Side-chain choices for a nanobody against a MoaD/ThiS family protein

The surface covered by the binder combined a helical face, a short strand and the loops beside it, mixing exposed hydrophobic side chains with charged groups and open backbone. It belonged to a MoaD/ThiS family protein from a Deltaproteobacteria bacterium, and the binder was a nanobody of 125 residues. Structures and outcomes alike were computed, and no affinity was measured.

Target sequence: MAIKIKALQPLSEKIGGNKLEMDWSGGTLGDLLSSLIKKNGPELEKELTGEDGSFAYLVSINGKVKRDISAPIQDGDEIFFFTPLGGG

Starting nanobody: QVQLVESGGGVVQPGRSLRLSCAASGSLSNIFSMGWYRQAPGKQRELVASIIIPNNVENYADSVKGRFTISRDNSKNTMYLQMNSLKPEDTAVYYCYARQYVYDGSPFLRFTAYWGQGTQVTVSS

Predicted structure:
């Protein structure tokens, strides 16, 4: 079971690339965030959630933007993390 | 709104232990993570430990691995930091924090952070 993860800089540097495959045993977007943080360490938690809530990410699952951390992620899904502000 | 209240700080000798508590109250739905930061005089605030709640993923700063343990008691809405083998370098104000997922109608994943008032830990002979 696997999913595909896409990201741009600076996030791609912190997760090990701009296109990744990851083993997936089922769960939600929140579970994915938890798994990425466990794999990559606590600096990724800061990057994904912001220190004081001032930063935000857009996330798409199979090209559709999702804003609910309870959104399901299924085998073969493609998840893309991005920000409209760039460089930020 | 989330309120966080720390307790358990104090003055101890090197090699001893302390246990910090962080009691949470208020609107506690959608808490994504909780944890501890510390700040020593003249230094920037640094992460000590966190729990990422969906999968109970624990994270620790390298300087505390093997000595500190973070845990939660969901029935009491309380988080703990067990600090063993304390060193003078652990002297700091320790702050509890929580990050809450916020739905505000926008397309973004958004989080708000909440902080406690801090509790002093002093490790000195």

Numbering ran sequentially along each chain, without an antibody scheme. The nanobody's CDR1 and CDR2 loops lay against the target's helices, while CDR3 stretched from the helical Glu45 and Thr49 to the strand at Leu58 and Val59 and the loop around Arg67. Each mutant carried one mutation in the incumbent, the best design up to that point.

Changing arginine 99 to leucine, in CDR3, was predicted to make binding far looser than in the starting design. The arginine had formed a salt bridge with target Glu45 and hydrogen bonds to Thr49 and the backbone of Gly50. Leucine could supply none of these, and the mutant could not be placed on the target with confidence. The site probably needed a polar side chain.

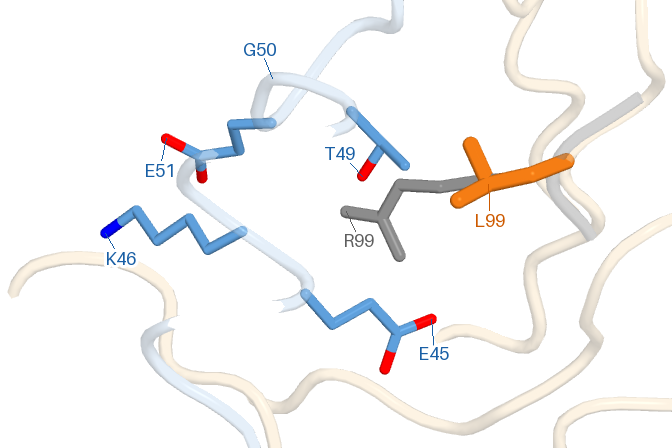
Arginine 99 to leucine near target Glu45, Thr49 and Gly50, with the old side chain gray, the new one orange and the target's residues blue. Dashes in these pictures mark polar contacts in a single prediction; the text goes by what most predictions agree on, which may be fewer bonds.

With phenylalanine 111 to histidine, also in CDR3, the model had the nanobody binding worse. Both rings rested on target Thr49, and binder Asn55 and Leu109 even picked up contacts with target Ser34 and Tyr57. The contacts did not explain the loss, though a smaller, more polar ring may have suited this spot less well.

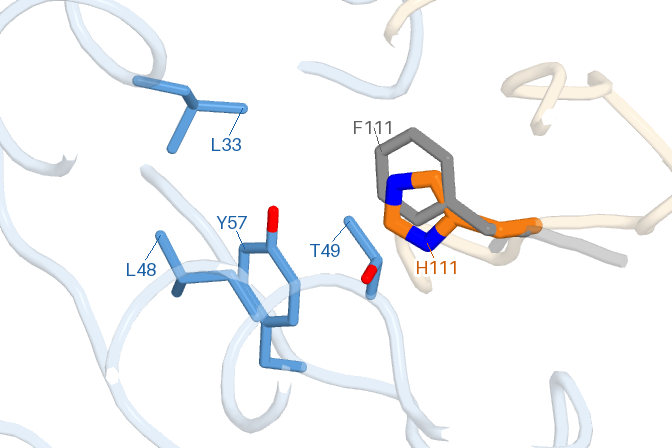
Phenylalanine 111 to histidine, with target Leu33, Leu48 and Thr49.

The arginine 99 to lysine mutant outperformed the incumbent in predicted binding and replaced it. Lysine kept the hydrogen bonds to target Thr49 and the Gly50 backbone but gave up the salt bridge to Glu45. Taken with the leucine result, this suggested that a long, positively charged hydrogen-bond donor mattered more than that particular ion pair. Why lysine surpassed arginine was not evident.

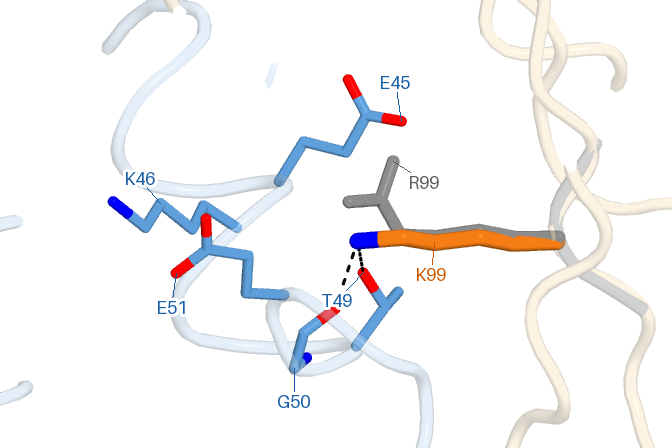
Arginine 99 to lysine, with target Glu45, Thr49 and Gly50.

On changing tyrosine 101 to asparagine in CDR3, expected affinity rose sharply, and this mutant became the incumbent, retaining Lys99. Tyrosine had lain against target Arg67 and Ile69 and hydrogen-bonded to the Arg67 backbone. Asparagine, whose amide can both donate and accept, bonded to the backbone of both residues and still touched Ile69. Binder Asn30 also gained a hydrogen bond to target Asp68 and contact with Ile69, and binder Phe32 reached Gly30. The smaller side chain may have let CDR1 settle closer, apparently outweighing the contacts lost by binder Leu47, Tyr97 and Gly105.

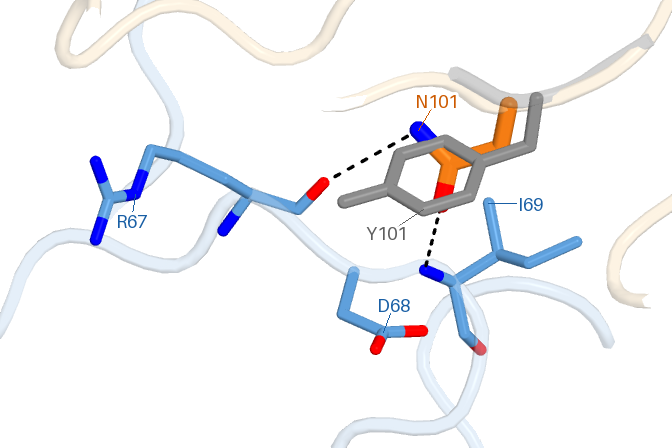
Tyrosine 101 to asparagine, with target Arg67, Asp68 and Ile69.

Phenylalanine 111 to valine gave a binder predicted to be far looser than the incumbent. The ring by now spanned target Thr49 and Ile69, whereas valine touched Thr49 and Gly53 and left Ile69. Binder Phe32 also lost target Gly30. A short, branched side chain probably could not fill the space between helix and loop, and new hydrogen bonds from CDR2 did not compensate.

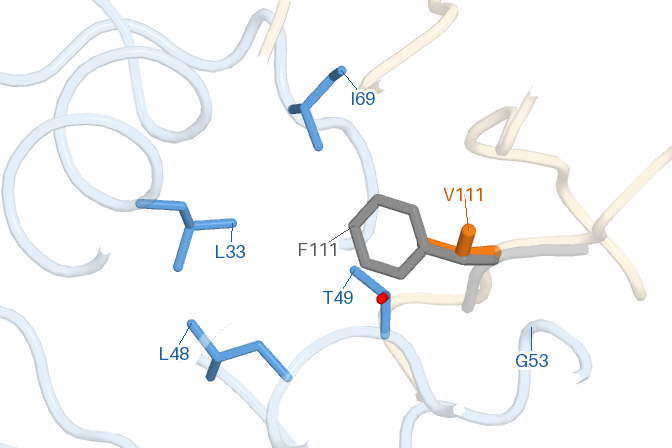
Phenylalanine 111 to valine, with target Thr49, Gly53 and Ile69.

The phenylalanine 32 to tyrosine mutant, altered in CDR1, was modelled as binding worse. Tyrosine kept all of the ring's contacts, with target Gly30, Leu33, Ile37, Thr49 and Ile69, and added a hydrogen bond to the Ser34 backbone. Nothing in those contacts accounted for the decline, but burying a hydroxyl in a largely hydrophobic site may have cost more than the bond returned.

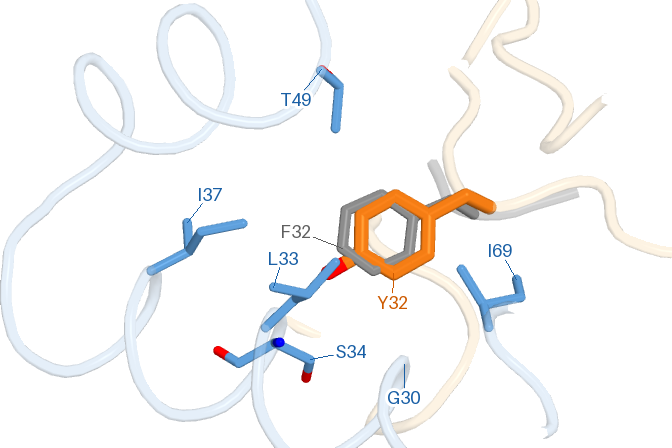
Phenylalanine 32 to tyrosine, with target Leu33, Ser34 and Ile37.

Asparagine 101 to phenylalanine underperformed the incumbent in the prediction. The ring lay along target Arg67, Asp68 and Ile69 but could not hydrogen-bond to their backbone. Binder Asn30 lost its hold on Asp68 and Ile69, while binder Leu47, Tyr97 and Gly105 regained the contacts they had made when this position was tyrosine. That reversal supported the idea that a ring here kept CDR1 from its closer fit.

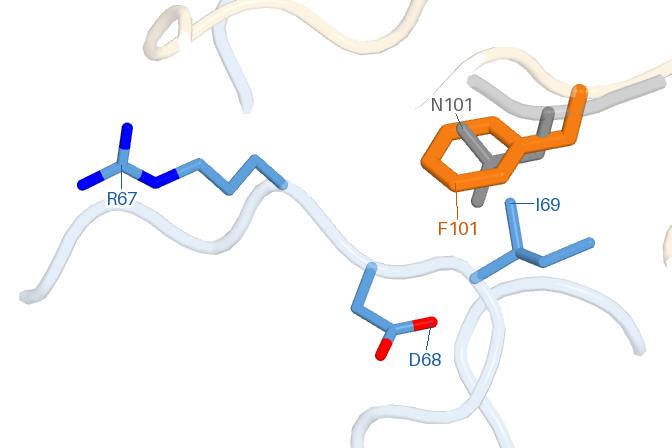
Asparagine 101 to phenylalanine, with target Arg67, Asp68 and Ile69.

After tyrosine 103 to methionine, in CDR3, predicted affinity stayed about where it was, and the incumbent stood. Tyrosine had both leaned on target Arg67 and hydrogen-bonded to it. Methionine lost the bond but lay against Arg67 and Asp68, so neither the ring nor its hydroxyl seemed essential.

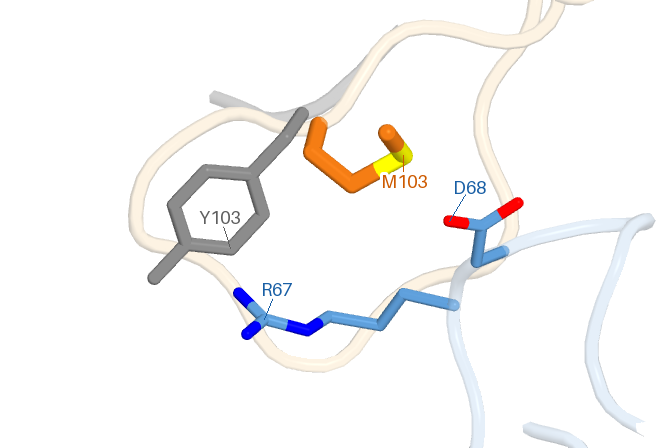
Tyrosine 103 to methionine, with target Arg67 and Asp68.

Asparagine 55 to glycine, in CDR2, left modelled binding on par with the incumbent. Asparagine had hydrogen-bonded to target Ser34 and the backbone of Asp31, while glycine only grazed those residues. Hydrogen bonds at the rim of an interface compete with water, which may be why these were worth so little.

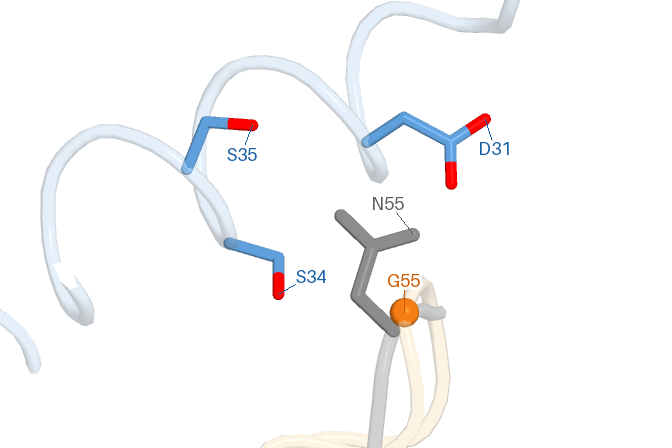
Asparagine 55 to glycine, with target Asp31 and Ser34.

With arginine 110 to tyrosine, in CDR3, the nanobody was expected to bind about as well as before. Arginine had touched only target Ala56, without a charged partner, and tyrosine made no lasting contact with the target. The arginine side chain therefore appeared to contribute little directly.

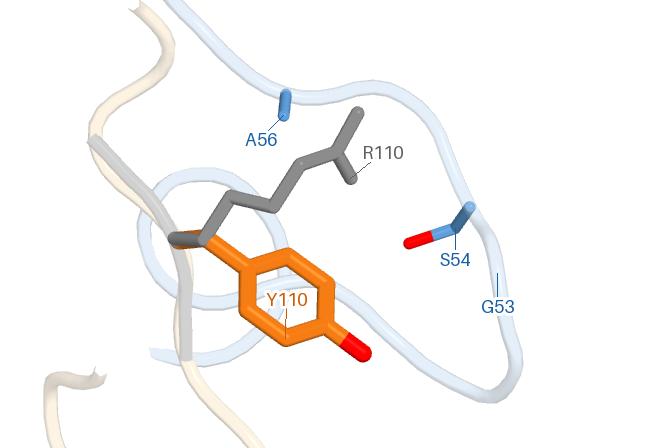
Arginine 110 to tyrosine, with target Gly53, Ser54 and Ala56.

The leucine 109 to valine mutant, another CDR3 change, fell short of the incumbent in computed binding. Leucine had nestled against target Leu29, Val59 and Arg67 while its backbone hydrogen-bonded to that of Tyr57. Valine preserved the backbone bond and touched Tyr57, Val59 and Arg67, but no longer reached Leu29. Despite some new contacts elsewhere, being one carbon shorter probably left the hydrophobic pocket underfilled.

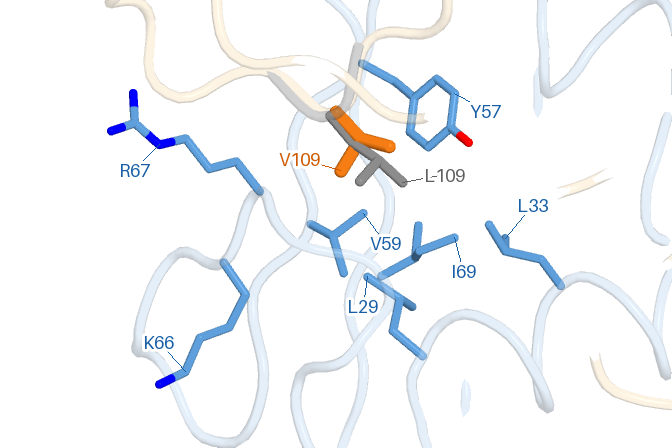
Leucine 109 to valine, with target Leu29, Tyr57, Val59 and Arg67.

On changing leucine 109 to tyrosine, predicted affinity dropped steeply. Tyrosine hydrogen-bonded to the backbone of target Leu48 and touched Tyr57, Val59 and Arg67, but lost both Leu29 and the backbone bond to Tyr57. Binder Phe108 shifted from target Ala56 to Phe55, and binder Asn30 left Ile69. The ring seemed too large to fit without displacing the loop, so this pocket apparently limited size in both directions.

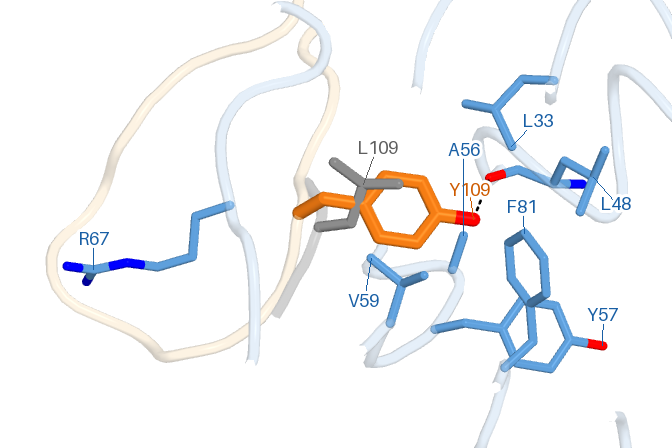
Leucine 109 to tyrosine, with target Leu48, Tyr57, Val59 and Arg67.

Phenylalanine 111 to tryptophan was predicted to loosen binding. The larger ring kept target Thr49 and Ile69, reached Leu33 and hydrogen-bonded to the Leu48 backbone, so the contacts alone did not explain the result. Since histidine and valine had also fared worse, the site seemed to prefer a nonpolar ring of about phenylalanine's size.

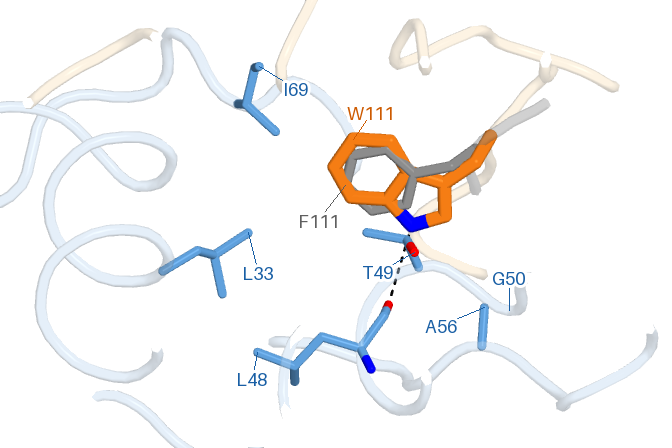
Phenylalanine 111 to tryptophan, with target Leu33, Leu48, Thr49 and Ile69.

The phenylalanine 108 to tyrosine mutant, altered in CDR3, was modelled as binding about the same. Both rings covered target Ala56 and Leu58, and tyrosine exchanged Pro84 for Tyr57 and Leu85. This patch was probably open enough to accommodate a hydroxyl, though it offered no hydrogen bond in return.

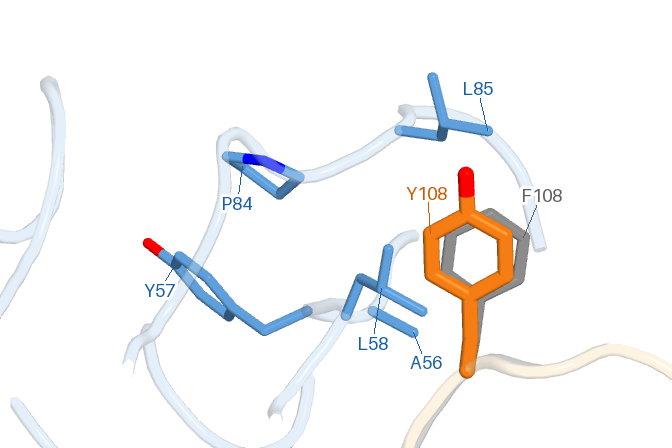
Phenylalanine 108 to tyrosine, with target Ala56, Leu58, Pro84 and Leu85.

Arginine 110 to tryptophan did less well than the incumbent in predicted binding. Like arginine, tryptophan touched only target Ala56, while binder Ser50 and Tyr97 gained hydrogen bonds to target Glu45 and binder Leu47 met Pro42. These contacts gave no clear reason for the loss. Because tyrosine had been tolerated, the bulk of the indole was a likelier cause than the missing charge.

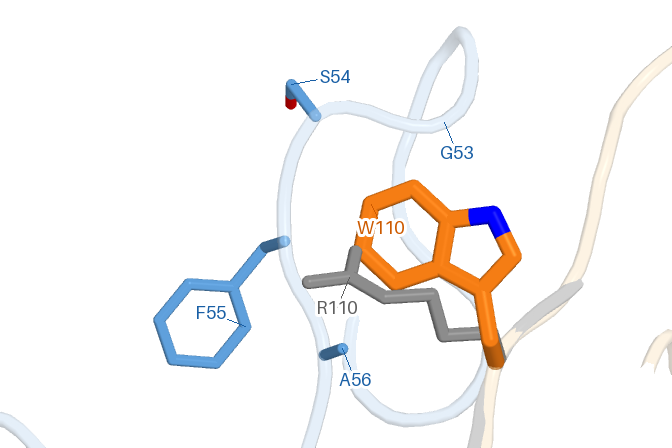
Arginine 110 to tryptophan, with target Phe55 and Ala56.

After proline 107 to aspartate, in CDR3, expected affinity held roughly steady. Proline had rested on target Leu58, whereas aspartate touched Val65 and formed a salt bridge with Arg67. The ion pair may merely have offset the lost hydrophobic contact, and the incumbent was kept.

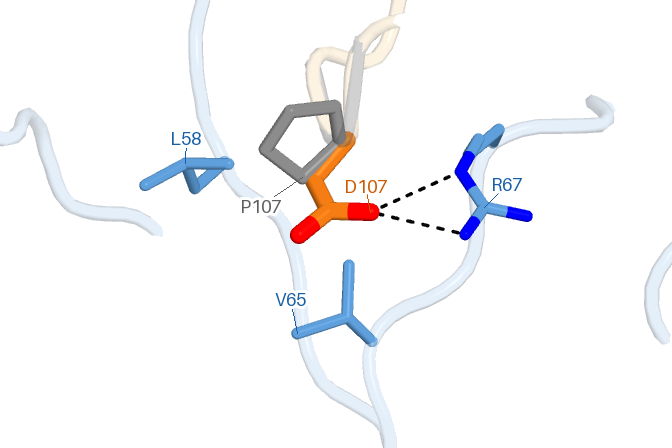
Proline 107 to aspartate, with target Leu58, Val65 and Arg67.

Phenylalanine 32 to valine was predicted to make the binder far looser. Valine retained Ile69 but lost target Gly30, Leu33, Ile37 and Thr49, abandoning the helices altogether. Small gains by binder Val57, Phe108 and Leu109 did not make up for it. Together with the tyrosine result, this suggested that the site needed both the reach of a ring and a nonpolar tip.

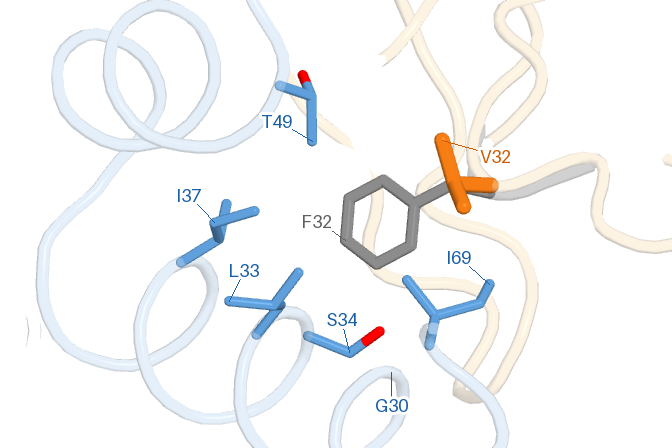
Phenylalanine 32 to valine, with target Leu33, Ile37, Thr49 and Ile69.

With valine 57 to leucine, in CDR2, the model had the nanobody binding much as before. Valine had touched target Lys38, and leucine extended to Ile37 as well, while binder Asn55 gained a hydrogen bond to the Ser34 backbone. The added contact was probably too peripheral to matter.

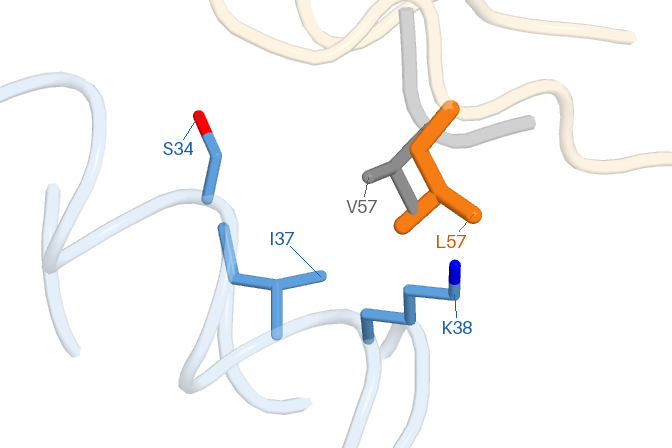
Valine 57 to leucine, with target Ser34, Ile37 and Lys38.

The phenylalanine 108 to leucine mutant performed like the incumbent in the prediction. Leucine let go of target Pro84 but still covered Ala56 and Leu58, as phenylalanine and tyrosine had. Hydrophobic cover of those residues appeared sufficient, with or without a ring.

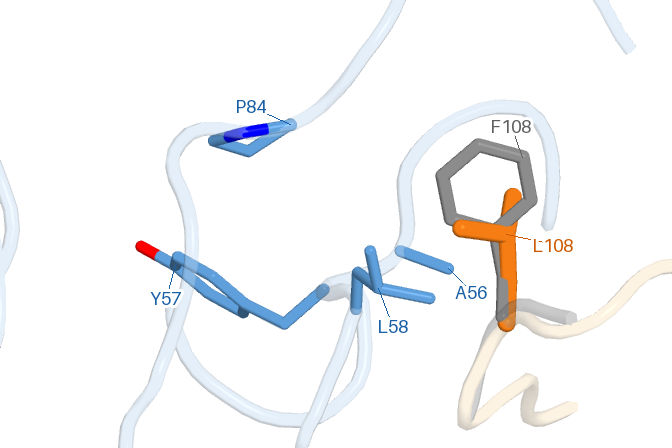
Phenylalanine 108 to leucine, with target Ala56, Leu58 and Pro84.

The best design overall carried two mutations, arginine 99 to lysine and tyrosine 101 to asparagine. Its interface was modelled with confidence, and it was predicted to bind far better than the starting nanobody.

Final nanobody: QVQLVESGGGVVQPGRSLRLSCAASGSLSNIFSMGWYRQAPGKQRELVASIIIPNNVENYADSVKGRFTISRDNSKNTMYLQMNSLKPEDTAVYYCYAKQNVYDGSPFLRFTAYWGQGTQVTVSS

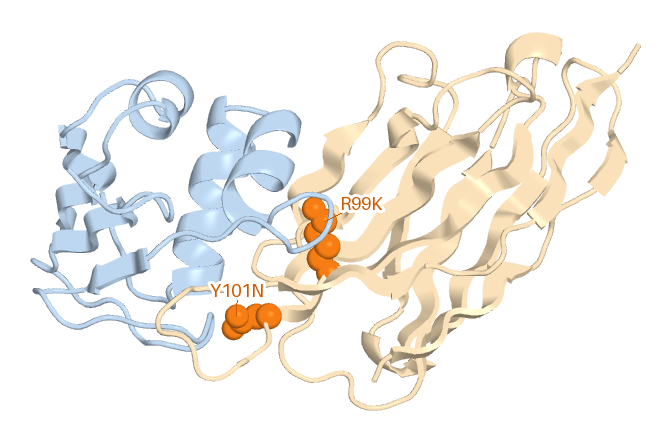
The whole final complex, with the target pale blue, the binder pale orange and the side chains that differ from the start shown as orange spheres.

Against this target, the predictions favored a closely fitted hydrophobic center built from three binder residues. Phe32 covered target Leu33, Ile37, Thr49 and Ile69, Phe111 spanned Thr49 and Ile69, and Leu109 reached Leu29 and Val59 while its backbone paired with Tyr57. Beside this center they favored polar side chains that could bond to the target's backbone: lysine at binder position 99 for Gly50 and the neighboring Thr49, and a compact asparagine at 101 for Arg67 and Ile69. Binder positions 55, 57, 103, 107 and 108 accepted the substitutions tried without predicted gain, and 110 accepted tyrosine. The changes to avoid, by these predictions, were shrinking, enlarging or adding polarity to the three central residues, even for an extra hydrogen bond, and placing leucine at 99, an aromatic ring at 101 or tryptophan at 110.